Interviewer: How does an antibody grip a surface where exposed aromatic rings sit among charged and polar side chains? That is the problem at this site on Rho GTPase-activating protein 12 from Heterocephalus glaber.

The target sequence is: MKMADRSRKTVPGQVYIEVEYDYEYEAKDRKVVIKQGERYILVKKTNDGWWQVKPDENAKAFYVPAQYVKELTSET

The starting antibody Fv is: VH: EVQLQQSGADLVKPGASVKLSCTASGFTFNILDMHWVKQRPEQGLEWIGRIVLLIGTTKYDPKFQGKATITTDTSSNTAYLQLSSLTSEDTAVYYCASQNFLGDYQEWYWGQGTSVTVSS VL: DIQMTQSPASLSASVGETVTITCRASGNIDDDLAWYQQKQGKSPQLLVYSASNLADGVPSRFSGSGSGTQYSLKINSLQPEDFGSYYCQHPGFYTTTFGGGTKLEIK

The two are predicted to dock like this:
């Protein structure tokens, strides 16, 4: 599933992350690709290595390396 | 899909140590989380600890601090659980379980378990 | 750390009955709770993740519910293959906690 990009508007009341470093992995029939500057909904900080995110409310969640992303904490 | 193969059953004496192994295949080892779980006969599941291989960090349940040590050998895709100063309370089946983080929501994938019997 | 209190510890029921197993967390876990089934001599198998999502291949007679600190697994119309042990699990940020388990026996 392709990931959200910078042009996606944020939804009030949801916490987002911004990708700080590119990340890519392929496994069997699944490919995860995120690019610097993209924003995703933060679903859960799973542990100190992995956070769960999703492109939008209707997309399936996936995991990203926690050290490759930053939480957007501004109330804008 | 991750497959976990655990080492065979052990019969050991009190006071000794044992090192259990869990070899992963079918997935990239270095991005797994690896967990160990204890189950005494007719008892529930007790989480022992885990390693997050991506960043090399371990965590243990406080009840297993000093008892259990989790290590890995990335060249053989193997995680280890070492149990020290064995007593009869350590008699149990020990499971390894892994999580991959690269796909749809993923559950723990469990090994078949290793039986450890501590006998005088 | 979060503690999980699972009840009942054991339960007798007949095929065709409906049963409910509960887990209470010592603090809010935000639906970060899974349910596992374990048959005698086998590894645990996932039934429900994230409190209410049915794992692939699990019959629809299983359902999970709850929020905050209180969660339930419901099994409608019990089948012979449903007897065994059940565990809730909170795969928390630092540690993972299992409930004490529920042994479901045939009446």
């Amino acid at each position: 599933m392709k990931m959200a990009d910078r042009s996606r508007k944020t939804v009030p009341g949801q916490v987002y992350i911004e990708v700080e470093y590119d990340y890519e992995y392929e496994a069997k029939d699944r490919k995860v690709v995120i690019k610097q500057g993209e924003r995703y909904i933060l679903v859960k900080k799973t542990n100190d290595g992995w956070w769960q995110v999703k492109p939008d409310e209707n997309a399936k969640a996936f995991y990203v390396p926690a050290q490759y992303v930053k939480e957007l904490t501004s109330e804008t | 899909e991750v497959q976990l193969q655990q080492s065979g059953a052990d019969l050991v004496k009190p006071g000794a140590s044992v090192k259990l192994s869990c070899t992963a295949s079918g997935f990239t080892f270095n991005i797994l989380d690896m967990h160990w779980v204890k189950q005494r006969p007719e008892q529930g599941l007790e989480w022992i600890g885990r390693i997050v291989l991506l960043i090399g960090t371990t965590k243990y349940d406080p009840k297993f601090q000093g008892k259990a040590t989790i290590t890995t050998d990335t060249s053989s895709n193997t995680a280890y659980l070492q149990l020290s100063s064995l007593t009869s309370e350590d008699t149990a089946v020990y499971y390894c379980a892994s999580q991959n983080f690269l796909g749809d929501y993923q559950e723990w994938y469990w090994g078949q378990g290793t039986s450890v019997t501590v006998s005088s | 750390d979060i503690q999980m209190t699972q009840s009942p510890a054991s339960l007798s029921a007949s095929v065709g009955e409906t049963v409910t197993i509960t887990c209470r967390a010592s603090g809010n876990i935000d639906d970060d709770l899974a349910w596992y089934q374990q048959k005698q001599g086998k590894s645990p198998q996932l039934l429900v993740y994230s409190a209410s999502n049915l794992a692939d291949g699990v019959p629809s007679r299983f359902s999970g519910s709850g929020s905050g600190t209180q969660y339930s697994l419901k099994i409608n119309s019990l089948q012979p293959e449903d007897f065994g042990s059940y565990y809730c699990q909170h795969p928390g940020f630092y540690t993972t906690t299992f409930g004490g388990g529920t042994k479901l026996e045939i009446k």

Designer: Every structure and binding verdict here is computed, with no experiment behind it. Numbering is sequential along each chain. Binder residues carry VH or VL, and unprefixed residues are the target's. Each step mutates the incumbent, the best design so far, and only predicted improvements carry forward.

Interviewer: How do VH V to I at position 52 and D to E at position 104 look for binding?

Designer: Promising: predicted binding improves, and both carry forward. VH I52 rests against N47, D48 and G49, which valine only grazes. VH E104 stays against K60, losing the salt bridge but gaining a backbone hydrogen bond with Q52. Either mutation could be responsible.

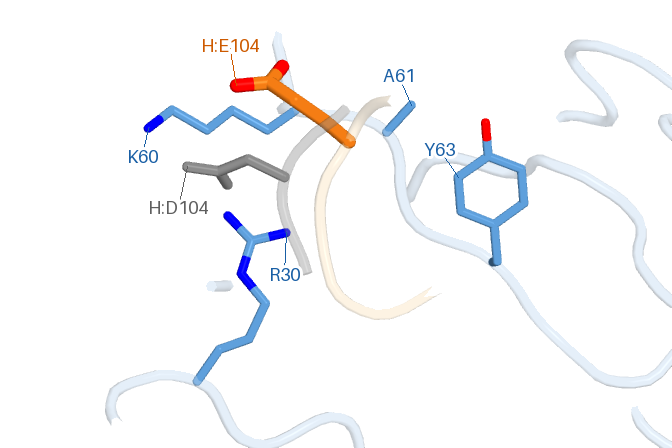
VH D to E at position 104, old side chain gray and new orange, with the target's R30, K60, A61 and Y63 blue. These views use one predicted model apiece and draw its polar contacts as dashes; some don't hold up in repeat predictions, and the text doesn't count them.

Interviewer: Take VH D to E at position 33, F to G at position 101 and Y to F at position 105. Which binds more tightly, variant or incumbent?

Designer: The incumbent, by a wide predicted margin. The variant has no reliable placement. In the incumbent, VH D33 hydrogen-bonds to N47 and VH F101 lies against W50 and Y63, so disturbing either may be costly.

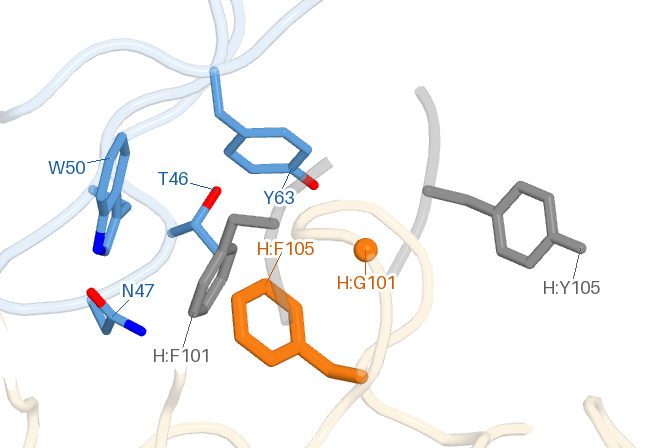
VH F to G at position 101 and Y to F at position 105, near W50 and Y63.

Interviewer: True or false: VH L to S at position 102 would outperform the incumbent.

Designer: True, it is predicted to, and serine stays. This CDR-H3 residue moves from touching Y25 and A27 to A27 and K28, while VH I31 gains contact with Y25. A smaller side chain may let the loops settle better.

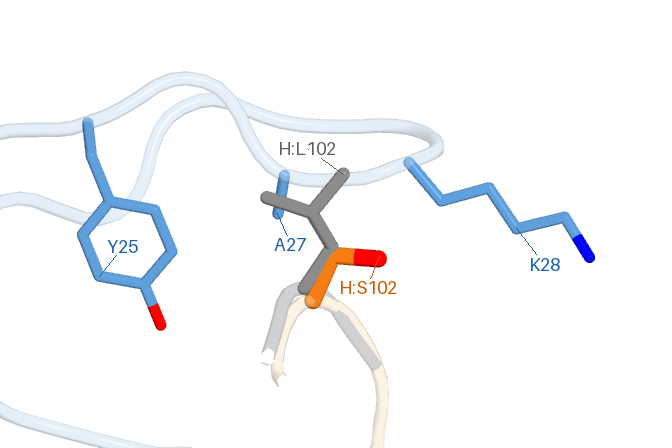
VH L to S at position 102, beside Y25, A27 and K28.

Interviewer: Predict how affinity shifts with VH L to I at position 54, S to L at position 102 and Y to P at position 105.

Designer: Sharply downward in the prediction, with no dependable pose. Isoleucine may fit W50 and P65 less well than VH L54, proline may distort CDR-H3, and the previous gain is undone. Their effects are inseparable here.

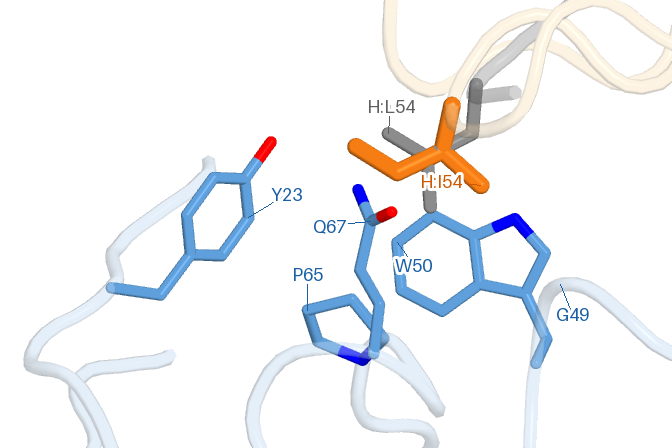
VH L to I at position 54, near Y23, W50 and P65.

Interviewer: How do VH I to Y at position 55, F to A at position 101 and S to D at position 102 look?

Designer: Very poor; modelled binding deteriorates greatly. VH Y55 hydrogen-bonds to the G49 backbone, but VH A101 touches Y25 in place of T46, W50 and Y63. The pose shifts, and VH I31 leaves Y25 and W50. Lost aromatic packing plausibly outweighs the new bond.

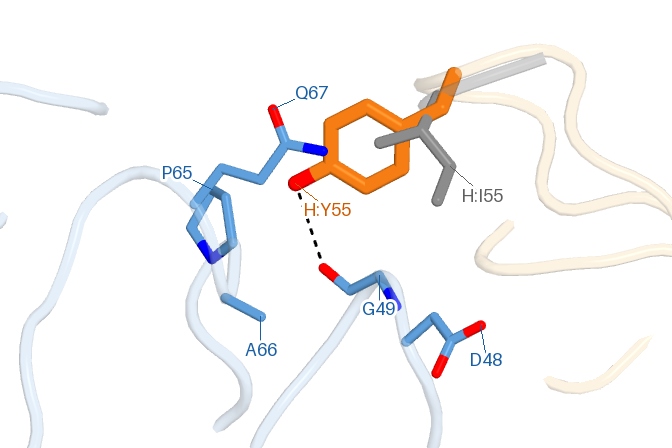
VH I to Y at position 55, near D48, G49 and Q67.

Interviewer: Compare VH S to L at position 102 plus E to S at position 104 with the incumbent. Which binds more tightly?

Designer: The incumbent, by far, as computed. VH L102 reaches Y25 and W50, but VH S104 holds nothing steadily, whereas the incumbent's glutamate bonds to Q52 and now forms a salt bridge with K60. Short, neutral serine probably cannot replace it.

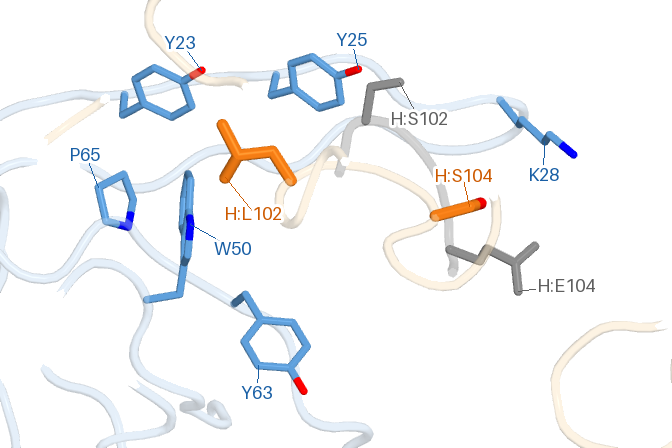
VH S to L at position 102 and E to S at position 104, overlaid on the new pose near Y25, W50 and Y63.

Interviewer: True or false: VH I to V at position 52, F to L at position 101 and Y to D at position 105 would beat the incumbent.

Designer: False, the variant is expected to underperform. VH V52 still meets N47, and VH L101 still meets W50 and Y63, but VH D105 finds no lasting partner and VH I31 loses Y25 and W50. Leucine may be an imperfect substitute for a flat ring.

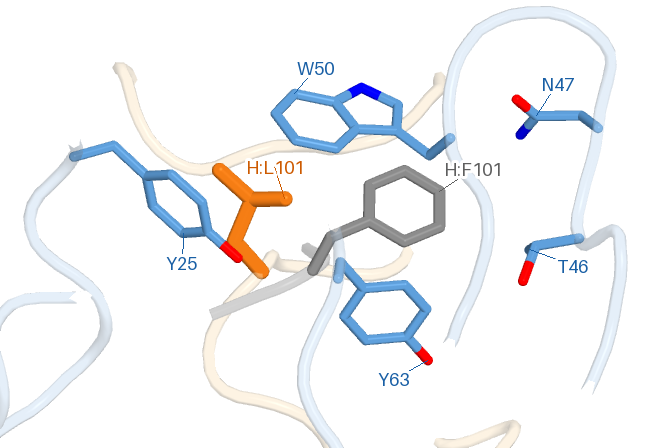
VH F to L at position 101, among Y25, W50 and Y63.

Interviewer: Which way does affinity move with VH F to M at position 27, I to R at position 52 and G to R at position 103?

Designer: Far downward, by prediction, and no trustworthy pose emerges. VH I52 sits against N47, and VH G103 skims A61, F62 and Y63. Bulky, charged arginines might crowd either spot.

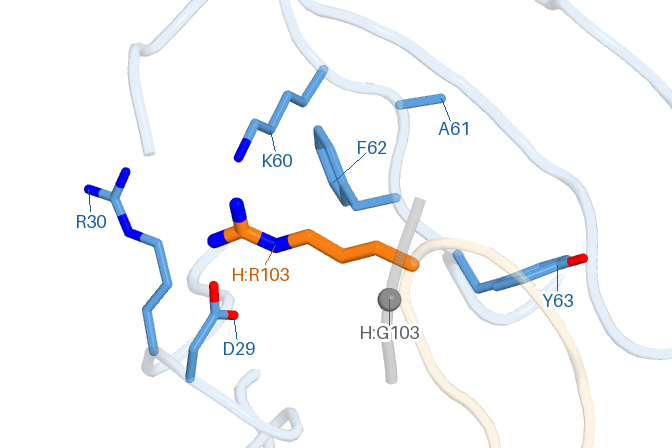
VH G to R at position 103, near K60, A61, F62 and Y63.

Interviewer: How does VH I to V at position 52 look alone?

Designer: Poor; predicted binding deteriorates. Packing against N47 fades to a graze, and VH I55 loses Q67, although VH T57 gains a hydrogen bond to D48. In this background, isoleucine seems to fill the space better than valine.

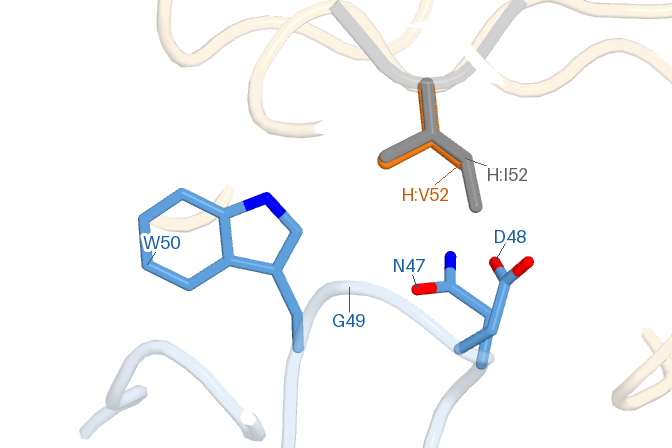
VH I to V at position 52, beside N47, D48, G49 and W50.

Interviewer: Which binds more tightly, the incumbent or VH L to K at position 54 with F to G at position 101?

Designer: The incumbent is strongly favored in the prediction. The variant sits differently, with VH K54 against Y21 and Y68 and the VH G101 backbone bonded to Y23. Both original side chains cover W50, so the pair probably anchors the pose.

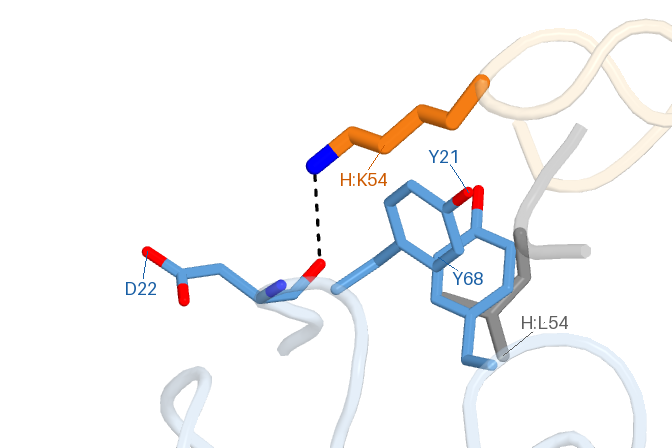
VH L to K at position 54, overlaid on the new pose near Y21, D22 and Y68.

Interviewer: True or false: VH F to I at position 27 and I to T at position 52, with VL F to Y at position 93, would win.

Designer: False, the prediction is roughly a tie, so the incumbent stays. VL Y93 adds hydrogen bonds to W51 and the D48 backbone, and VH R50 and VH K59 form salt bridges with D48. However, VH T52 loses N47, and the bridges to K60 and K44 disappear. Gains and losses may cancel.

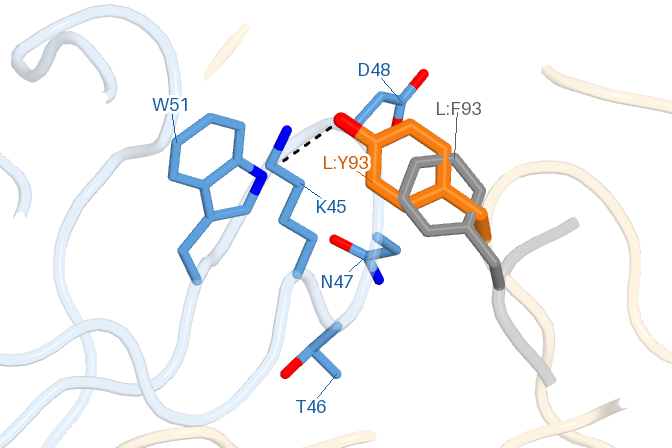
VL F to Y at position 93, near K45, D48 and W51.

Interviewer: Predict the direction for VH E to M at position 104 and Q to V at position 106, with VL F to W at position 93.

Designer: Downward; computed affinity drops steeply. VH M104 touches K60 but cannot pair with its charge, and VH V106 lacks glutamine's backbone hydrogen bond to Y63. VL W93 merely brushes T46 and N47, where phenylalanine lies along K45 through D48.

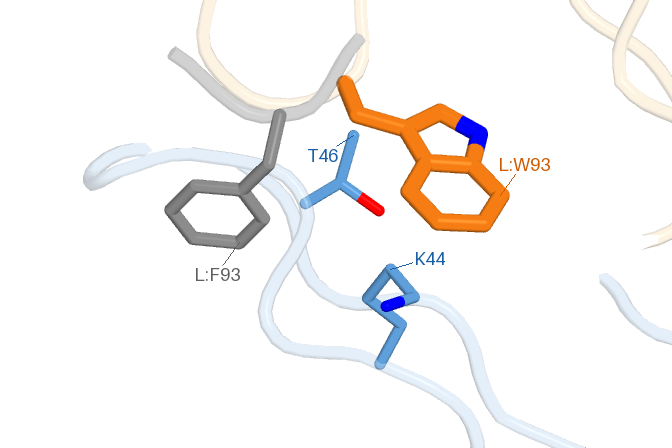
VL F to W at position 93, overlaid on the new pose near K44 and T46.

Interviewer: How do VH I to N at position 52 and Y to D at position 105 look with VL F to Y at position 93?

Designer: Promising: modelled binding improves, making this the incumbent. VH D105 hydrogen-bonds to Q52, which tyrosine hardly reaches. VL Y93 bonds to W51 and the D48 backbone, while VH R50 and VH K59 bridge to D48. VH N52 makes little contact. The richer polar network probably helps, though no single mutation can claim the credit.

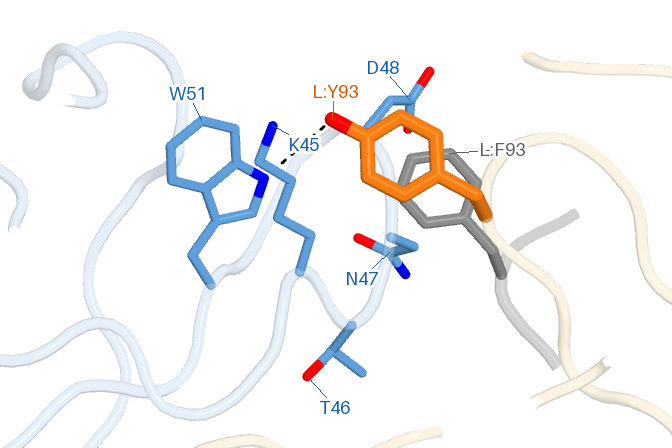
VL F to Y at position 93, alongside N47, D48 and W51.

Interviewer: Compare VH F to Q at position 101 plus VL Y to W at position 93 with that incumbent. Which is tighter?

Designer: The incumbent, with a large predicted lead. The variant cannot be placed with confidence. Glutamine offers W50 and Y63 no ring, and tryptophan may be too bulky where VL Y93 meets D48 and W51.

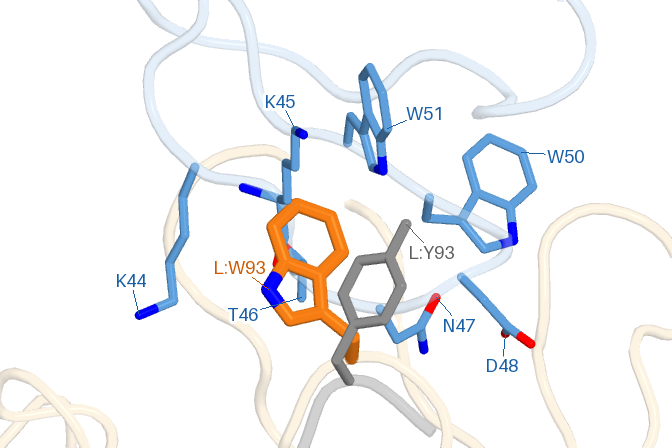
VL Y to W at position 93, overlaid on the earlier pose near K45, D48 and W51.

Interviewer: True or false: VH N to I at position 30 would outperform the incumbent.

Designer: False, they are predicted to be about level, and asparagine stays. It only grazes W50, and isoleucine only grazes Y23 and W50, suggesting a peripheral position.

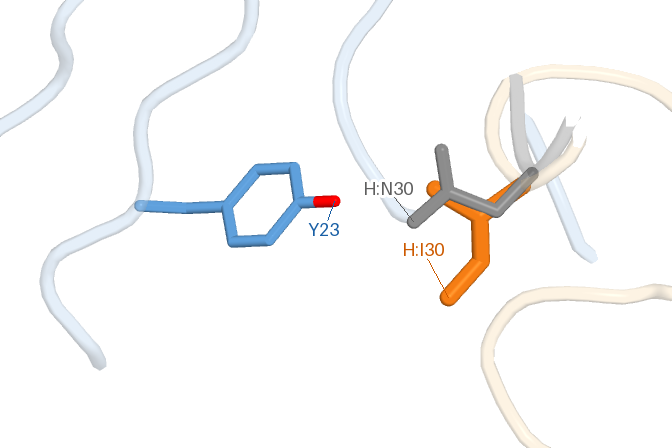
VH N to I at position 30, near Y23.

Interviewer: Where does affinity go with VH N to I at position 52, S to L at position 102 and D to F at position 105?

Designer: Downward, as modelled. VH I52 and VH L102 add packing, but the VH S102 backbone bond to K28, the VH D105 bond to Q52 and the salt bridges to D48 all vanish. Hydrophobic contact apparently fails to repay those losses.

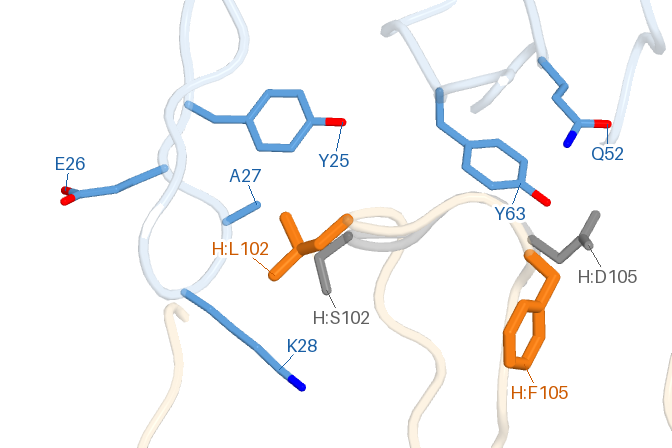
VH S to L at position 102 and D to F at position 105, near Y25, K28, Q52 and Y63.

Interviewer: How does VH S to E at position 102 look?

Designer: Poor; expected binding weakens. The backbone hydrogen bond with K28 goes, and glutamate only skims Y25, A27 and K28, forming no salt bridge. Backbone fit seems to matter more here than complementary charge.

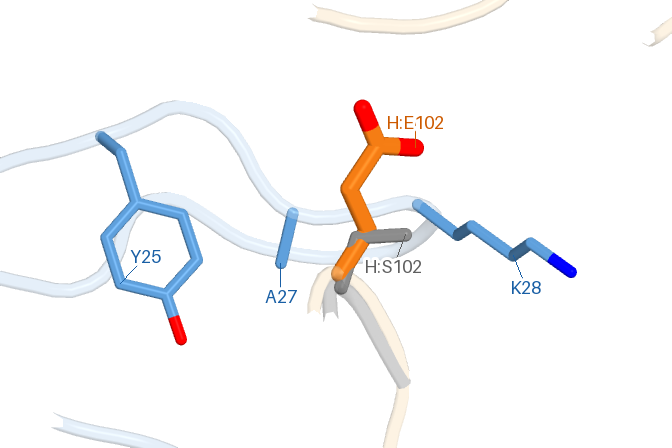
VH S to E at position 102, beside Y25, A27 and K28.

Interviewer: Which binds more tightly, VH D to G at position 33 or the incumbent?

Designer: The incumbent, by a large computed margin. Glycine loses the hydrogen bond to N47, the pose shifts, VH I31 leaves Y25 and W50, and VH K59 releases D48. This aspartate probably helps align the surrounding interface.

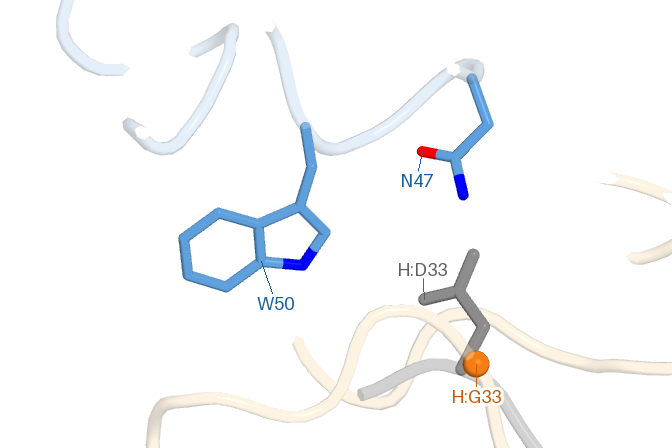
VH D to G at position 33, near N47 and W50.

Interviewer: Which design is best overall?

Designer: The one carrying VH N52, VH S102, VH E104, VH D105 and VL Y93. It is predicted to bind far better than the start, with a confidently modelled interface.

Its sequence is: VH: EVQLQQSGADLVKPGASVKLSCTASGFTFNILDMHWVKQRPEQGLEWIGRINLLIGTTKYDPKFQGKATITTDTSSNTAYLQLSSLTSEDTAVYYCASQNFSGEDQEWYWGQGTSVTVSS VL: DIQMTQSPASLSASVGETVTITCRASGNIDDDLAWYQQKQGKSPQLLVYSASNLADGVPSRFSGSGSGTQYSLKINSLQPEDFGSYYCQHPGYYTTTFGGGTKLEIK

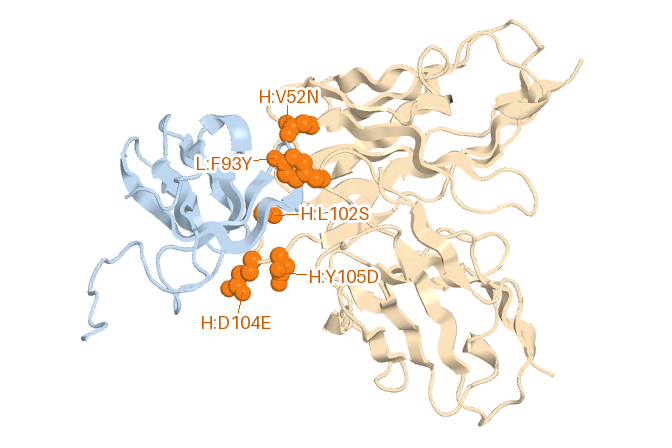
The final complex, target pale blue and binder pale orange, with side chains that differ from the start as orange spheres.

Interviewer: What does this target want from a binder?

Designer: The predictions favor hydrophobic cover around W50: VH F101 reaching Y63, VH L54 reaching Y23 and P65, and VH I31 reaching Y25. Around that they favor polar partners: VH D33 for N47, positive VH R50 and VH K59 for D48, and VL Y93 for D48 and W51. In CDR-H3 they prefer small VH S102 beside K28, with acidic VH E104 and VH D105 near K60 and Q52.

Single mutations argue against glycine at VH 33, valine at VH 52, and leucine or glutamate at VH 102. Less directly, combined mutations warn against removing the VH 101 ring or the VH 104 charge, putting arginine at VH 52 or VH 103, or placing tryptophan at VL 93.